# Changes to a minibinder against an Aquificota TRX domain protein

The target is the Spermatogenesis-associated protein 20-like TRX domain-containing protein from Aquificota.

Target sequence: MRSVVVFLLLVFSISYGDVKWYGLNDGFKKAQKEKKLVMIYIYSPKCHYCKEMDATTFKDKKVQDTINRYFVPIKVRKCSEDGMFVRAEYGYLGTPTFHFITPTGEKIKSIFGAWPKEDFLKILKYFYSGAYKTKPMTEYFMEEQ

Starting binder sequence: EFSEELLEELIEKLIELLPDITEEDIDFFKSMFKMFEEFGGGENGFTFDEILFFLMRAYLRRR

Predicted complex (target, then binder):
């Protein structure tokens, strides 16, 4: 009985699985409360590159764990009311667009396009390590070869 | 004009970061930058570092 309970608690405390996407308002509320960075993902159902990322990069276990641990990921459809607000507020180049934002709603940086898991992990580390406060993204990315 | 000056600055920085750039690569950057001009040349909410990062990544993916 005690061994079974300890095993269940250990299994239950292992946090992994799909990216825990939030809606716009709930995501910012969580980010503000937990003082976490926000990652907004602007997508479209018809977007080839979005489907590629959804099926590859966002299915990678390390990508999932990194996003869920260090960020509040927000997913918005391009043509939704929330999508149109985000595009106007933070910018847009097409789908997929990602915005990395402070808990208080200030944009840090945006990226455009589909990214393989190794490159996307470097991008995530640029933000969660705090390197964005002192170093341009391109310089950081080239040094992390 | 501002967009021409921005393109020149982007190319100068790319050459610094990627010393093996050819004239063909420069033409590629110009064509990709034209896409950013169509999206309002900065009105799309993207900064110099963000545009530079996109161009650098597009260059590396071609190779």
């Amino acid at each position: 009985m005690r061994s079974v309970v300890v095993f269940l608690l250990l299994v239950f405390s292992i946090s992994y699985g799909d990216v825990k996407w939030y809606g716009l308002n709930d995501g910012f509320k969580k980010a503000q409360k937990e003082k976490k960075l926000v990652m907004i993902y602007i997508y479209s159902p018809k977007c080839h590159y979005c489907k590629e990322m959804d099926a590859t990069t966002f299915k990678d276990k390390k990508v999932q764990d990194t996003i869920n641990r260090y960020f509040v990921p927000i997913k918005v459809r391009k043509c939704s009311e929330d999508g149109m607000f985000v595009r106007a507020e933070y910018g847009y180049l097409g789908t997929p667009t990602f915005h990395f934002i402070t808990p208080t709603g200030e944009k840090i940086k945006s990226i455009f396009g589909a990214w393989p898991k190794e490159d996307f992990l470097k991008i995530l580390k640029y933000f969660y390590s705090g390197a964005y406060k002192t170093k341009p993204m391109t310089e950081y990315f080239m040094e992390e070869q | 004009e501002f967009s021409e000056e921005l393109l020149e600055e982007l190319i100068e920085k790319l050459i610094e970061l990627l010393p093996d750039i050819t004239e063909e690569d420069i033409d590629f950057f110009k064509s990709m930058f034209k896409m950013f001009e169509e999206f309002g040349g900065g009105e799309n909410g993207f900064t110099f570092d963000e545009i530079l990062f996109f161009l650098m990544r597009a260059y590396l993916r071609r190779r």

All structures and effects on binding described here come from computation, not measurement.

## Asp49→Gln and Phe54→Trp

What do Asp49→Gln and Phe54→Trp, both in the binder's third helix, do to the starting design?

Predicted affinity falls sharply. In the starting design, Asp49 forms a salt bridge with target Lys109 and a hydrogen bond to the Met137 backbone, while Phe54 rests against target Phe112. The mutant cannot be placed reliably, so either the lost charge or the larger ring could be responsible. The starting design remains the running best.

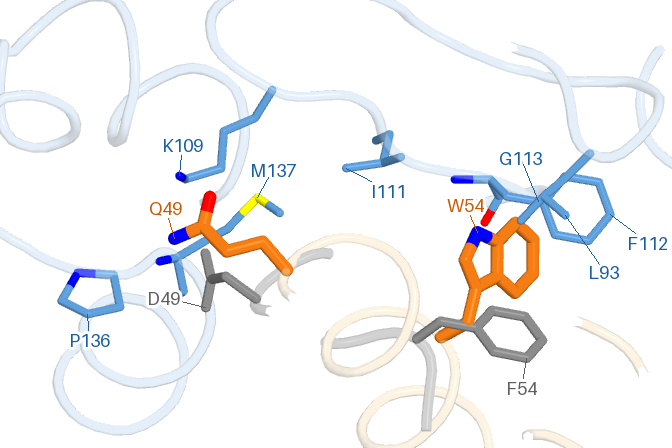
Asp49→Gln and Phe54→Trp are overlaid on the earlier pose, with old side chains gray, new ones orange and target residues, including Lys109, Phe112 and Met137, blue. Here and below, any dashes link polar atoms that lie close in one sampled model; a bond that most other predictions lack is treated as absent in the text.

## Asp49→Phe

How does the binder respond to Asp49→Phe alone?

It is expected to be a far weaker binder, and the change is dropped. No dependable pose emerges, but a phenyl ring can supply neither the salt bridge nor the side-chain hydrogen bond of aspartate. This suggests that position 49 is a polar anchor that hydrophobic bulk cannot replace.

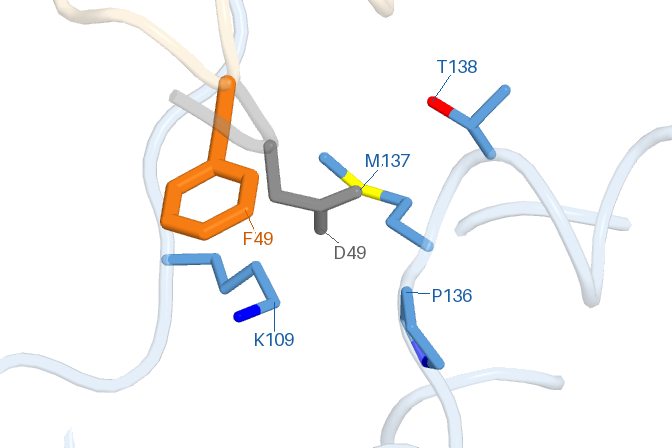
Asp49→Phe is overlaid on the earlier pose beside target Lys109, Pro136, Met137 and Thr138.

## Phe39→Tyr, Phe46→Arg and Glu50→Val

What follows from Phe39→Tyr in the second helix, Phe46→Arg in the following loop and Glu50→Val in the third helix?

Predicted binding is much weaker, and none is kept. Phe39 and Phe46 originally touch target Leu93, with Phe46 also covering target Ser110, Ile111 and Phe112. Glu50 pairs with target Lys107 and hydrogen-bonds to the Ser110 backbone. Adding positive charge and removing negative charge near target lysines may be unfavorable, but the mutant's pose is uncertain and no change is isolated.

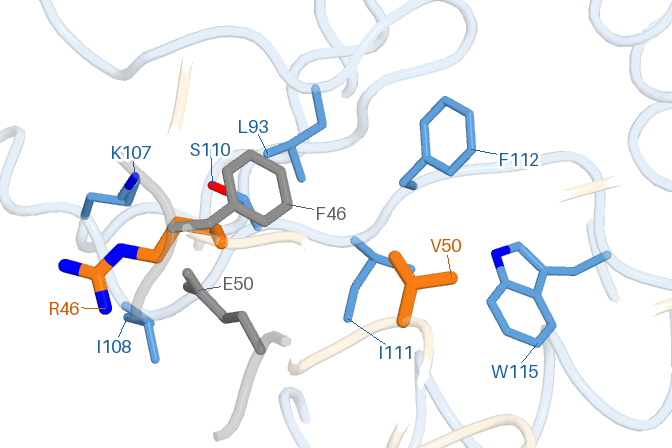
Phe46→Arg and Glu50→Val appear with target Leu93, Lys107, Ser110 and Phe112.

## Leu17→Ala, Phe46→Trp and Phe53→Ile

How does a mutant fare with Leu17→Ala in the first helix, Phe46→Trp in the loop and Phe53→Ile in the third helix?

The set is predicted to destabilize the complex severely and is discarded. Leu17 only grazes target Thr138, whereas Phe53 sits in a largely hydrophobic pocket of target Ile111, Trp115, Ile123, Met137, Thr138 and Phe141. Short, branched isoleucine may underfill it, or tryptophan may crowd the loop's contacts. Without a trustworthy pose, both remain guesses.

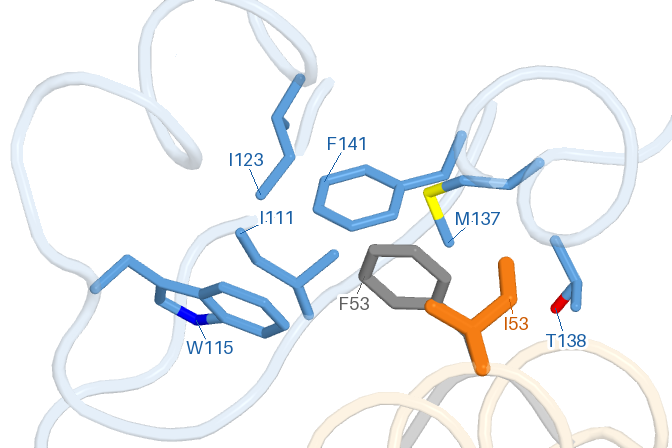
Phe53→Ile is overlaid on the earlier pose among target Ile111, Trp115, Ile123 and Phe141.

## Leu52→Ala

What does trimming a third-helix side chain with Leu52→Ala do?

Predicted affinity is about the same, and the running best keeps leucine. Leu52 lies against target Thr138, which alanine hardly reaches, so this contact seems to contribute little.

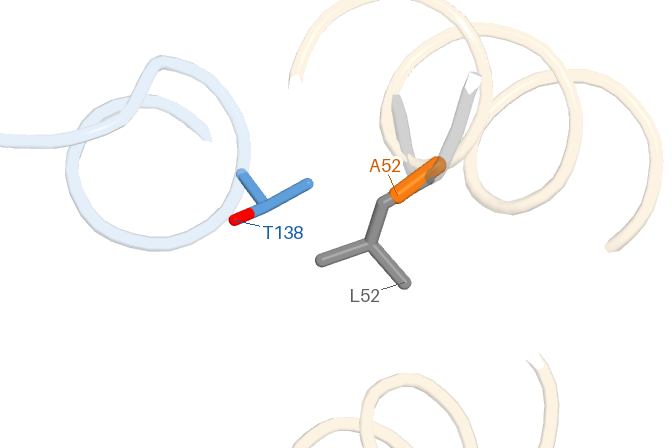
Leu52→Ala is shown next to target Thr138.

## Asp49→Glu and Met56→Arg

Where do Asp49→Glu and Met56→Arg, both in the third helix, leave the binder?

Predicted affinity falls steeply, so neither is retained. Glutamate preserves the charge facing target Lys109 but carries it one carbon farther out. Arginine puts a charge where Met56 nestles against target Thr138, Phe141 and Met142, a mostly nonpolar surface. Either could disturb the fit, and there is no reliable structure to distinguish them.

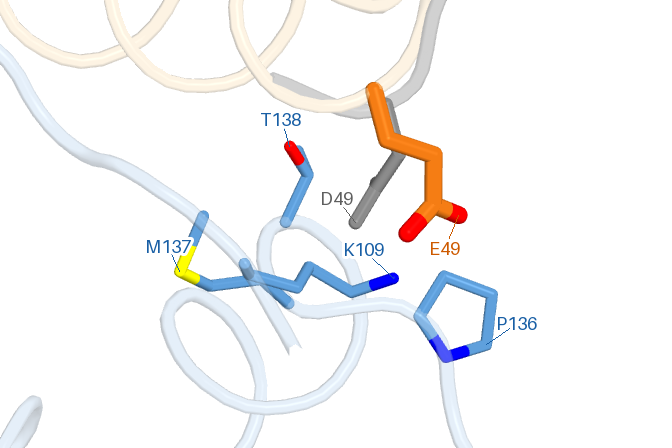
Asp49→Glu is overlaid on the earlier pose near target Lys109, Pro136 and Met137.

## Arg57→His

What comes of Arg57→His, farther along the third helix?

Predicted affinity rises greatly, making this mutant the running best. Arg57 rests only against target Trp115. Histidine keeps that contact, adds target Gly113 and hydrogen-bonds to the Ala114 backbone. Elsewhere, binder Asn44 gains a hydrogen bond to the target's Tyr92 backbone, and binder Arg61 gains a salt bridge with target Glu52. A more compact side chain plausibly fits better beside Trp115 and lets other parts of the binder settle.

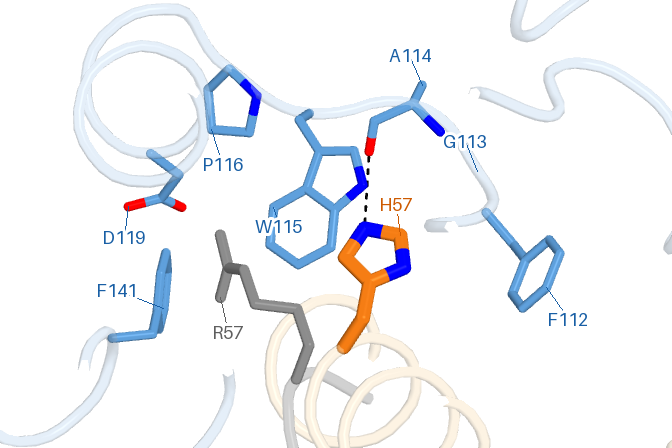
Arg57→His appears with target Gly113, Ala114 and Trp115.

## Lys13→Arg, Asp49→Glu and Phe53→Leu

Lys13→Arg in the first helix, Asp49→Glu and Phe53→Leu each preserve charge or hydrophobicity, so what is their joint effect?

This mutant is expected to be a much weaker binder and is set aside. Arg13 maintains a salt bridge with target Glu139. Glu49, however, touches only target Pro136, losing the Lys109 salt bridge and the hydrogen bonds to Met137 and Thr138. Leu53 no longer reaches target Ile111, Ile123 or Phe141. Length and shape appear to matter, though the cost cannot be divided between these positions.

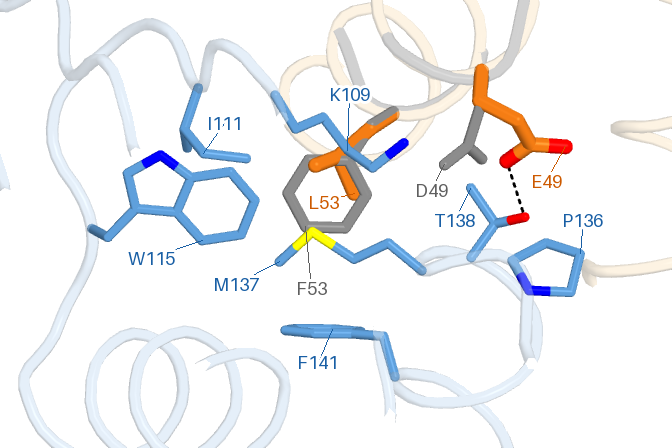
Asp49→Glu and Phe53→Leu are shown with target Lys109, Trp115, Pro136 and Phe141.

## Asn44→Gln and His57→Met

What happens when the loop change Asn44→Gln accompanies His57→Met?

Predicted binding is stronger, and both enter the running best. Met57 gives up histidine's hydrogen bond but lies against target Trp115 and Phe141, suitable partners for a flexible nonpolar chain. Gln44 loses the bond to target Tyr92 and merely brushes Lys107. The pose also shifts, bringing binder Met35, Phe36 and Phe39 against target Leu93, Phe112 and Tyr92, respectively, while first-helix contacts are lost. The new packing may outweigh these losses, but neither change can take the credit alone.

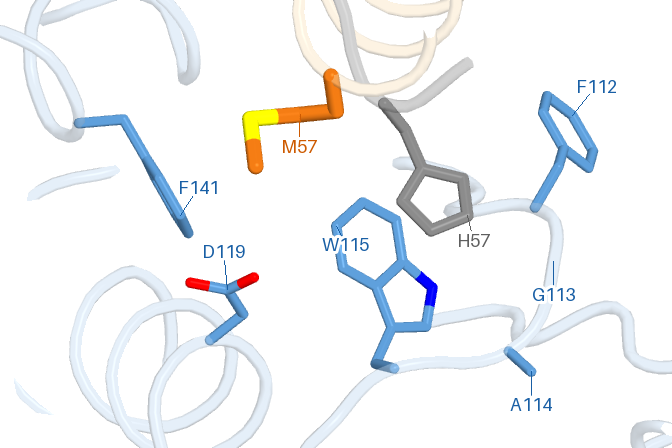
His57→Met is drawn near target Ala114, Trp115 and Phe141.

## Met35→Thr, Gly42→Leu and Gly45→Trp

How do Met35→Thr in the second helix and Gly42→Leu and Gly45→Trp in the loop affect the complex?

They are predicted to destabilize it greatly and are not carried forward. Leu42 reaches target Phe112, and Trp45 spreads over target Arg87, Gly91, Tyr92 and Leu93. But Thr35 loses hold of target Leu93, binder Phe36 leaves target Phe112, and binder Phe39 and Gly40 lose their packing and backbone hydrogen bond, respectively, with target Tyr92. Replacing flexible glycines may distort the loop at a cost the new contacts cannot repay.

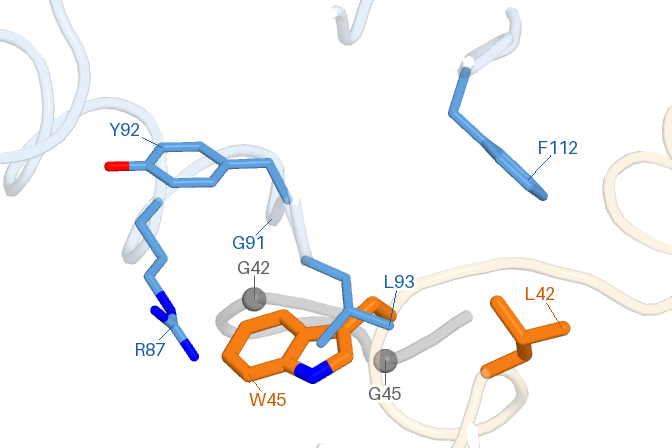
Gly42→Leu and Gly45→Trp appear near target Arg87, Tyr92 and Phe112, with the old binder overlaid on the new pose.

## Phe39→His, Phe53→Met and Arg61→Ile

What results from combining Phe39→His and Phe53→Met with Arg61→Ile, near the binder's end?

Predicted affinity falls, leaving the running best as it is. His39 retains contact with target Tyr92 and Leu93, while Met53 misses target Ile111 and Ile123. Ile61 lacks arginine's hydrogen bond to the target's Ala114 backbone and its contact with Trp115. These losses could contribute, but this mutant does not separate them.

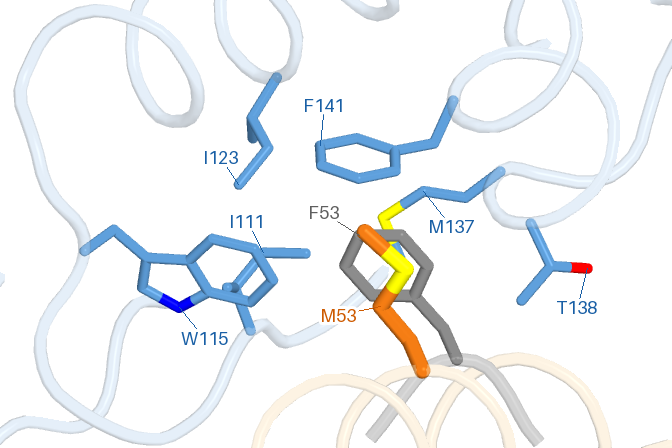
Phe53→Met is shown among target Ile111, Trp115, Ile123 and Phe141.

## Thr47→Asp, Phe53→Met and Leu60→Met

What if Phe53→Met comes with Thr47→Asp in the loop and Leu60→Met in the third helix?

Predicted binding is essentially unchanged, and the set is not adopted. Here Met53 reaches the whole target pocket except Ile111. Positions 47 and 60 previously had no stable partners, but Asp47 now pairs with target Lys109 and Met60 meets target Phe141. Meanwhile binder Met57 loses target Phe141, and binder Arg61 loses target Trp115. Gains and losses may roughly cancel.

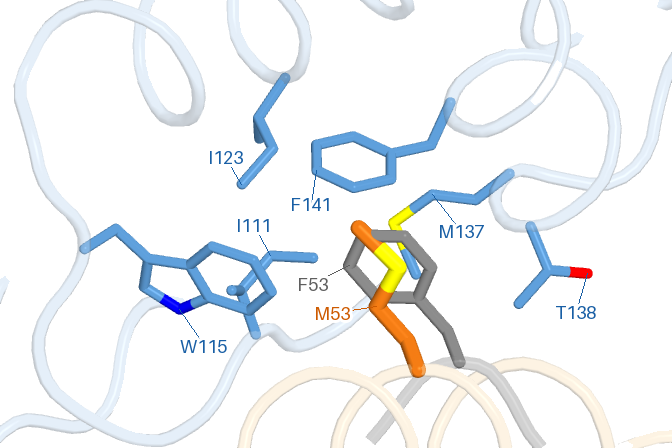
Phe53→Met appears with target Ile123, Met137, Thr138 and Phe141.

## Ser3→Glu and Lys13→Tyr

What is the effect of Ser3→Glu and Lys13→Tyr, both in the first helix?

The mutant is expected to be a weaker binder, and both changes are dropped. Neither position touches the target consistently, before or after. Binder Asp49 loses its packing against target Lys109, but the contacts do not explain how these changes produce the result.

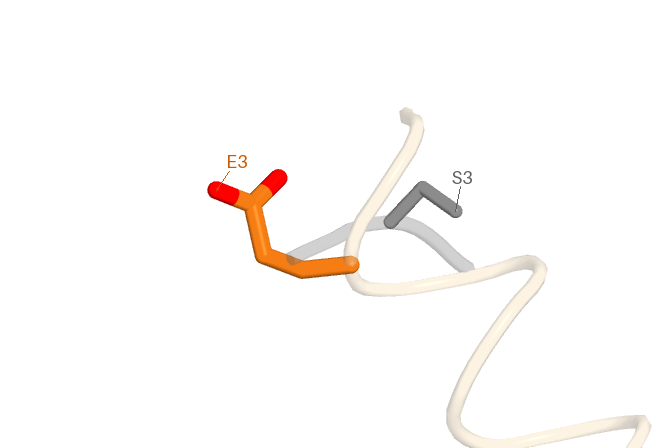
Ser3→Glu is shown with the old binder overlaid on the new pose and no target residue near enough to draw.

## Phe39→Met, Thr47→Asp and Met57→His

How does the running best respond to Phe39→Met, Thr47→Asp and Met57→His?

Together they are predicted to stabilize the complex, and this mutant becomes the running best. Met39 keeps target Leu93 but releases Tyr92. Asp47 adds a salt bridge to target Lys109, and His57 recovers target Gly113 and the Ala114 backbone hydrogen bond. Binder Gln44 now bonds to the target's Tyr92 backbone and binder Leu18 meets target Met142, although some second-helix packing is lost. The added polar contacts plausibly help, but no single change is isolated.

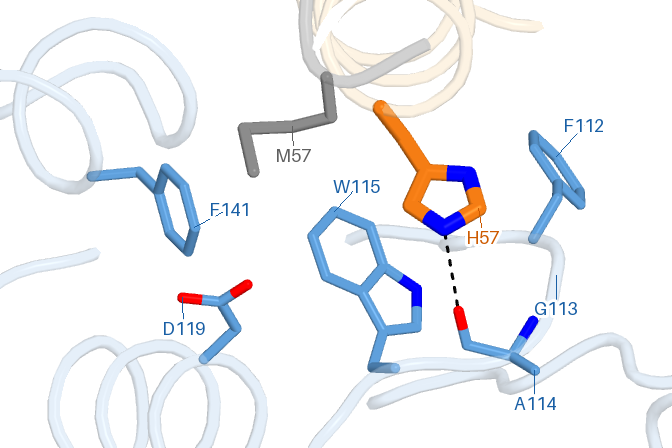
Met57→His is drawn beside target Gly113, Ala114, Trp115 and Phe141.

## Met39→Gln and His57→Arg

What do Met39→Gln and His57→Arg do as a pair?

Predicted binding is weaker, so Met39 and His57 stay. Gln39 still touches target Leu93, though its polar amide may suit leucine less well. Arg57 contacts target Gly113 and Trp115 and hydrogen-bonds to the Phe112 and Ala114 backbones. However, binder Arg61 loses its own bond to Ala114, and binder Leu18 leaves target Met142. The long arginine may make its contacts at the expense of others.

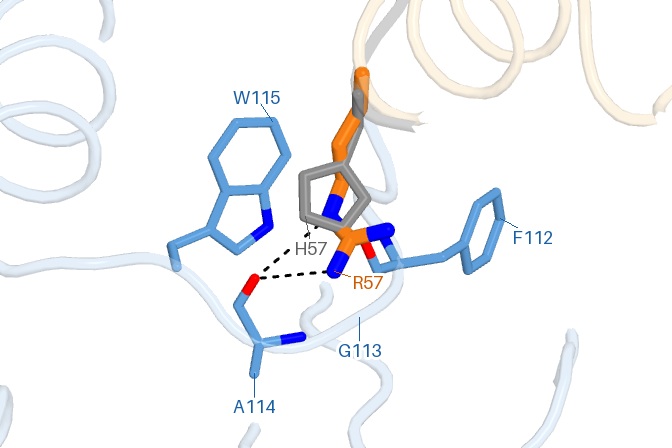
His57→Arg appears with target Phe112, Gly113, Ala114 and Trp115.

## Phe53→Met

What does Phe53→Met do by itself?

Predicted affinity holds roughly steady, and the running best retains phenylalanine. Methionine loses target Ile111 but still reaches Trp115, Ile123, Met137, Thr138 and Phe141. A long, flexible hydrophobic chain apparently can stand in for the ring. This hints that the earlier decline with Phe39→His and Arg61→Ile owes more to those changes, although the background differs.

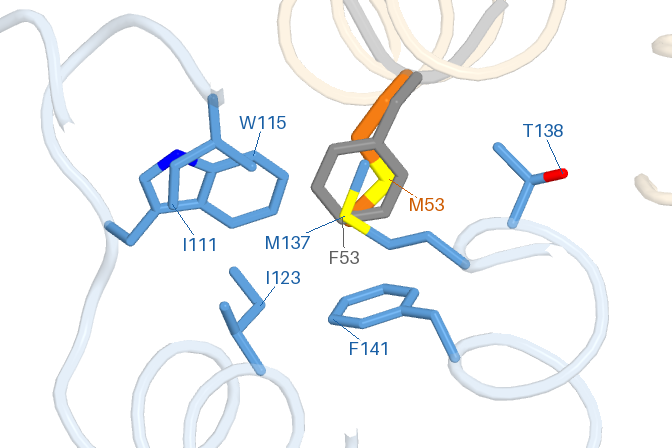
Phe53→Met is drawn with target Ile111, Trp115, Ile123 and Met137.

## Phe53→Asp

And what does Phe53→Asp do at the same position?

Predicted affinity falls drastically, and the change is rejected. No reliable pose is found. Aspartate is probably too short to fill the hydrophobic pocket around target Trp115 and Phe141, and burying its charge away from water would be costly.

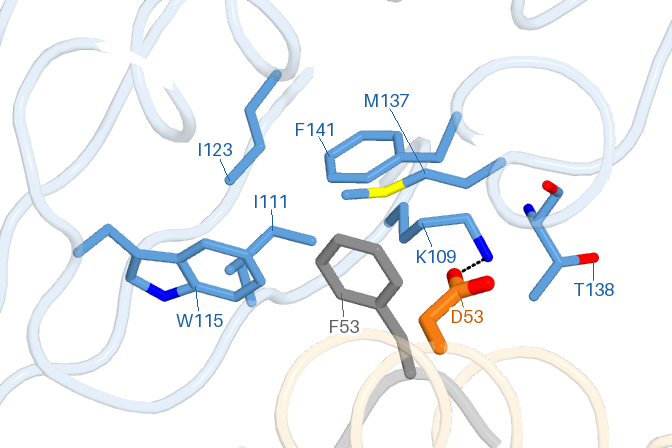
Phe53→Asp is shown with target Lys109, Ile111, Trp115 and Phe141.

## Phe39→Met, Asn44→Gln, Thr47→Asp and Arg57→His

The overall best design carries these four changes. It is expected to be a far stronger binder than the starting design, and its interface is predicted with confidence.

Final binder sequence: EFSEELLEELIEKLIELLPDITEEDIDFFKSMFKMFEEMGGGEQGFDFDEILFFLMHAYLRRR

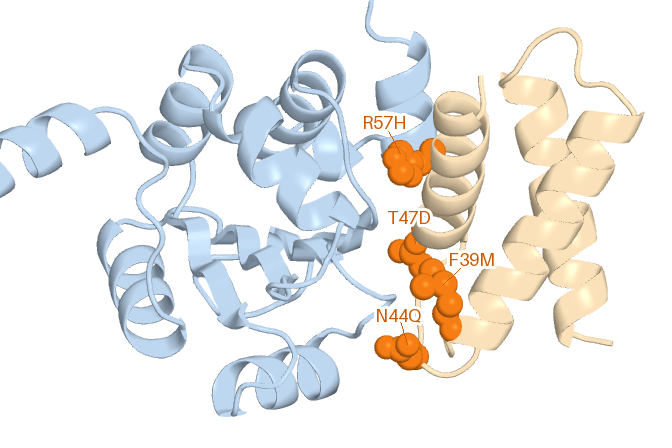
The whole final complex shows the target in pale blue and the binder in pale orange, with side chains that differ from the start as orange spheres.

## What the predictions favor

The predictions favor an interface carried by the binder's third helix and the loop before it. Position 53 needs a large hydrophobic side chain, phenylalanine or methionine, for the pocket around target Trp115, Ile123 and Phe141. Nonpolar neighbors extend that packing: Met56 covers target Phe141 and Met142, Phe46 and Phe54 meet target Phe112, and Phe36 and Met39 meet target Leu93.

Acidic side chains suit the target's lysines. Asp49 appears central, pairing with target Lys109 while hydrogen-bonding to Met137 and Thr138. Asp47 and Glu50 engage target Lys109 and Lys107, respectively, though neither is tested alone. At position 57, beside target Trp115, histidine is clearly favored over arginine, and methionine also seems to fit. Binder Gln44 and Arg61 add hydrogen bonds to the target's backbone, while position 52 tolerates alanine.

The clearest things to avoid are aspartate at 53 and a bulky nonpolar ring at 49. Combined changes also argue, less directly, against longer polar side chains at 49, leucine or isoleucine at 53, arginine at 46 or 56, and large replacements for loop glycines 42 and 45.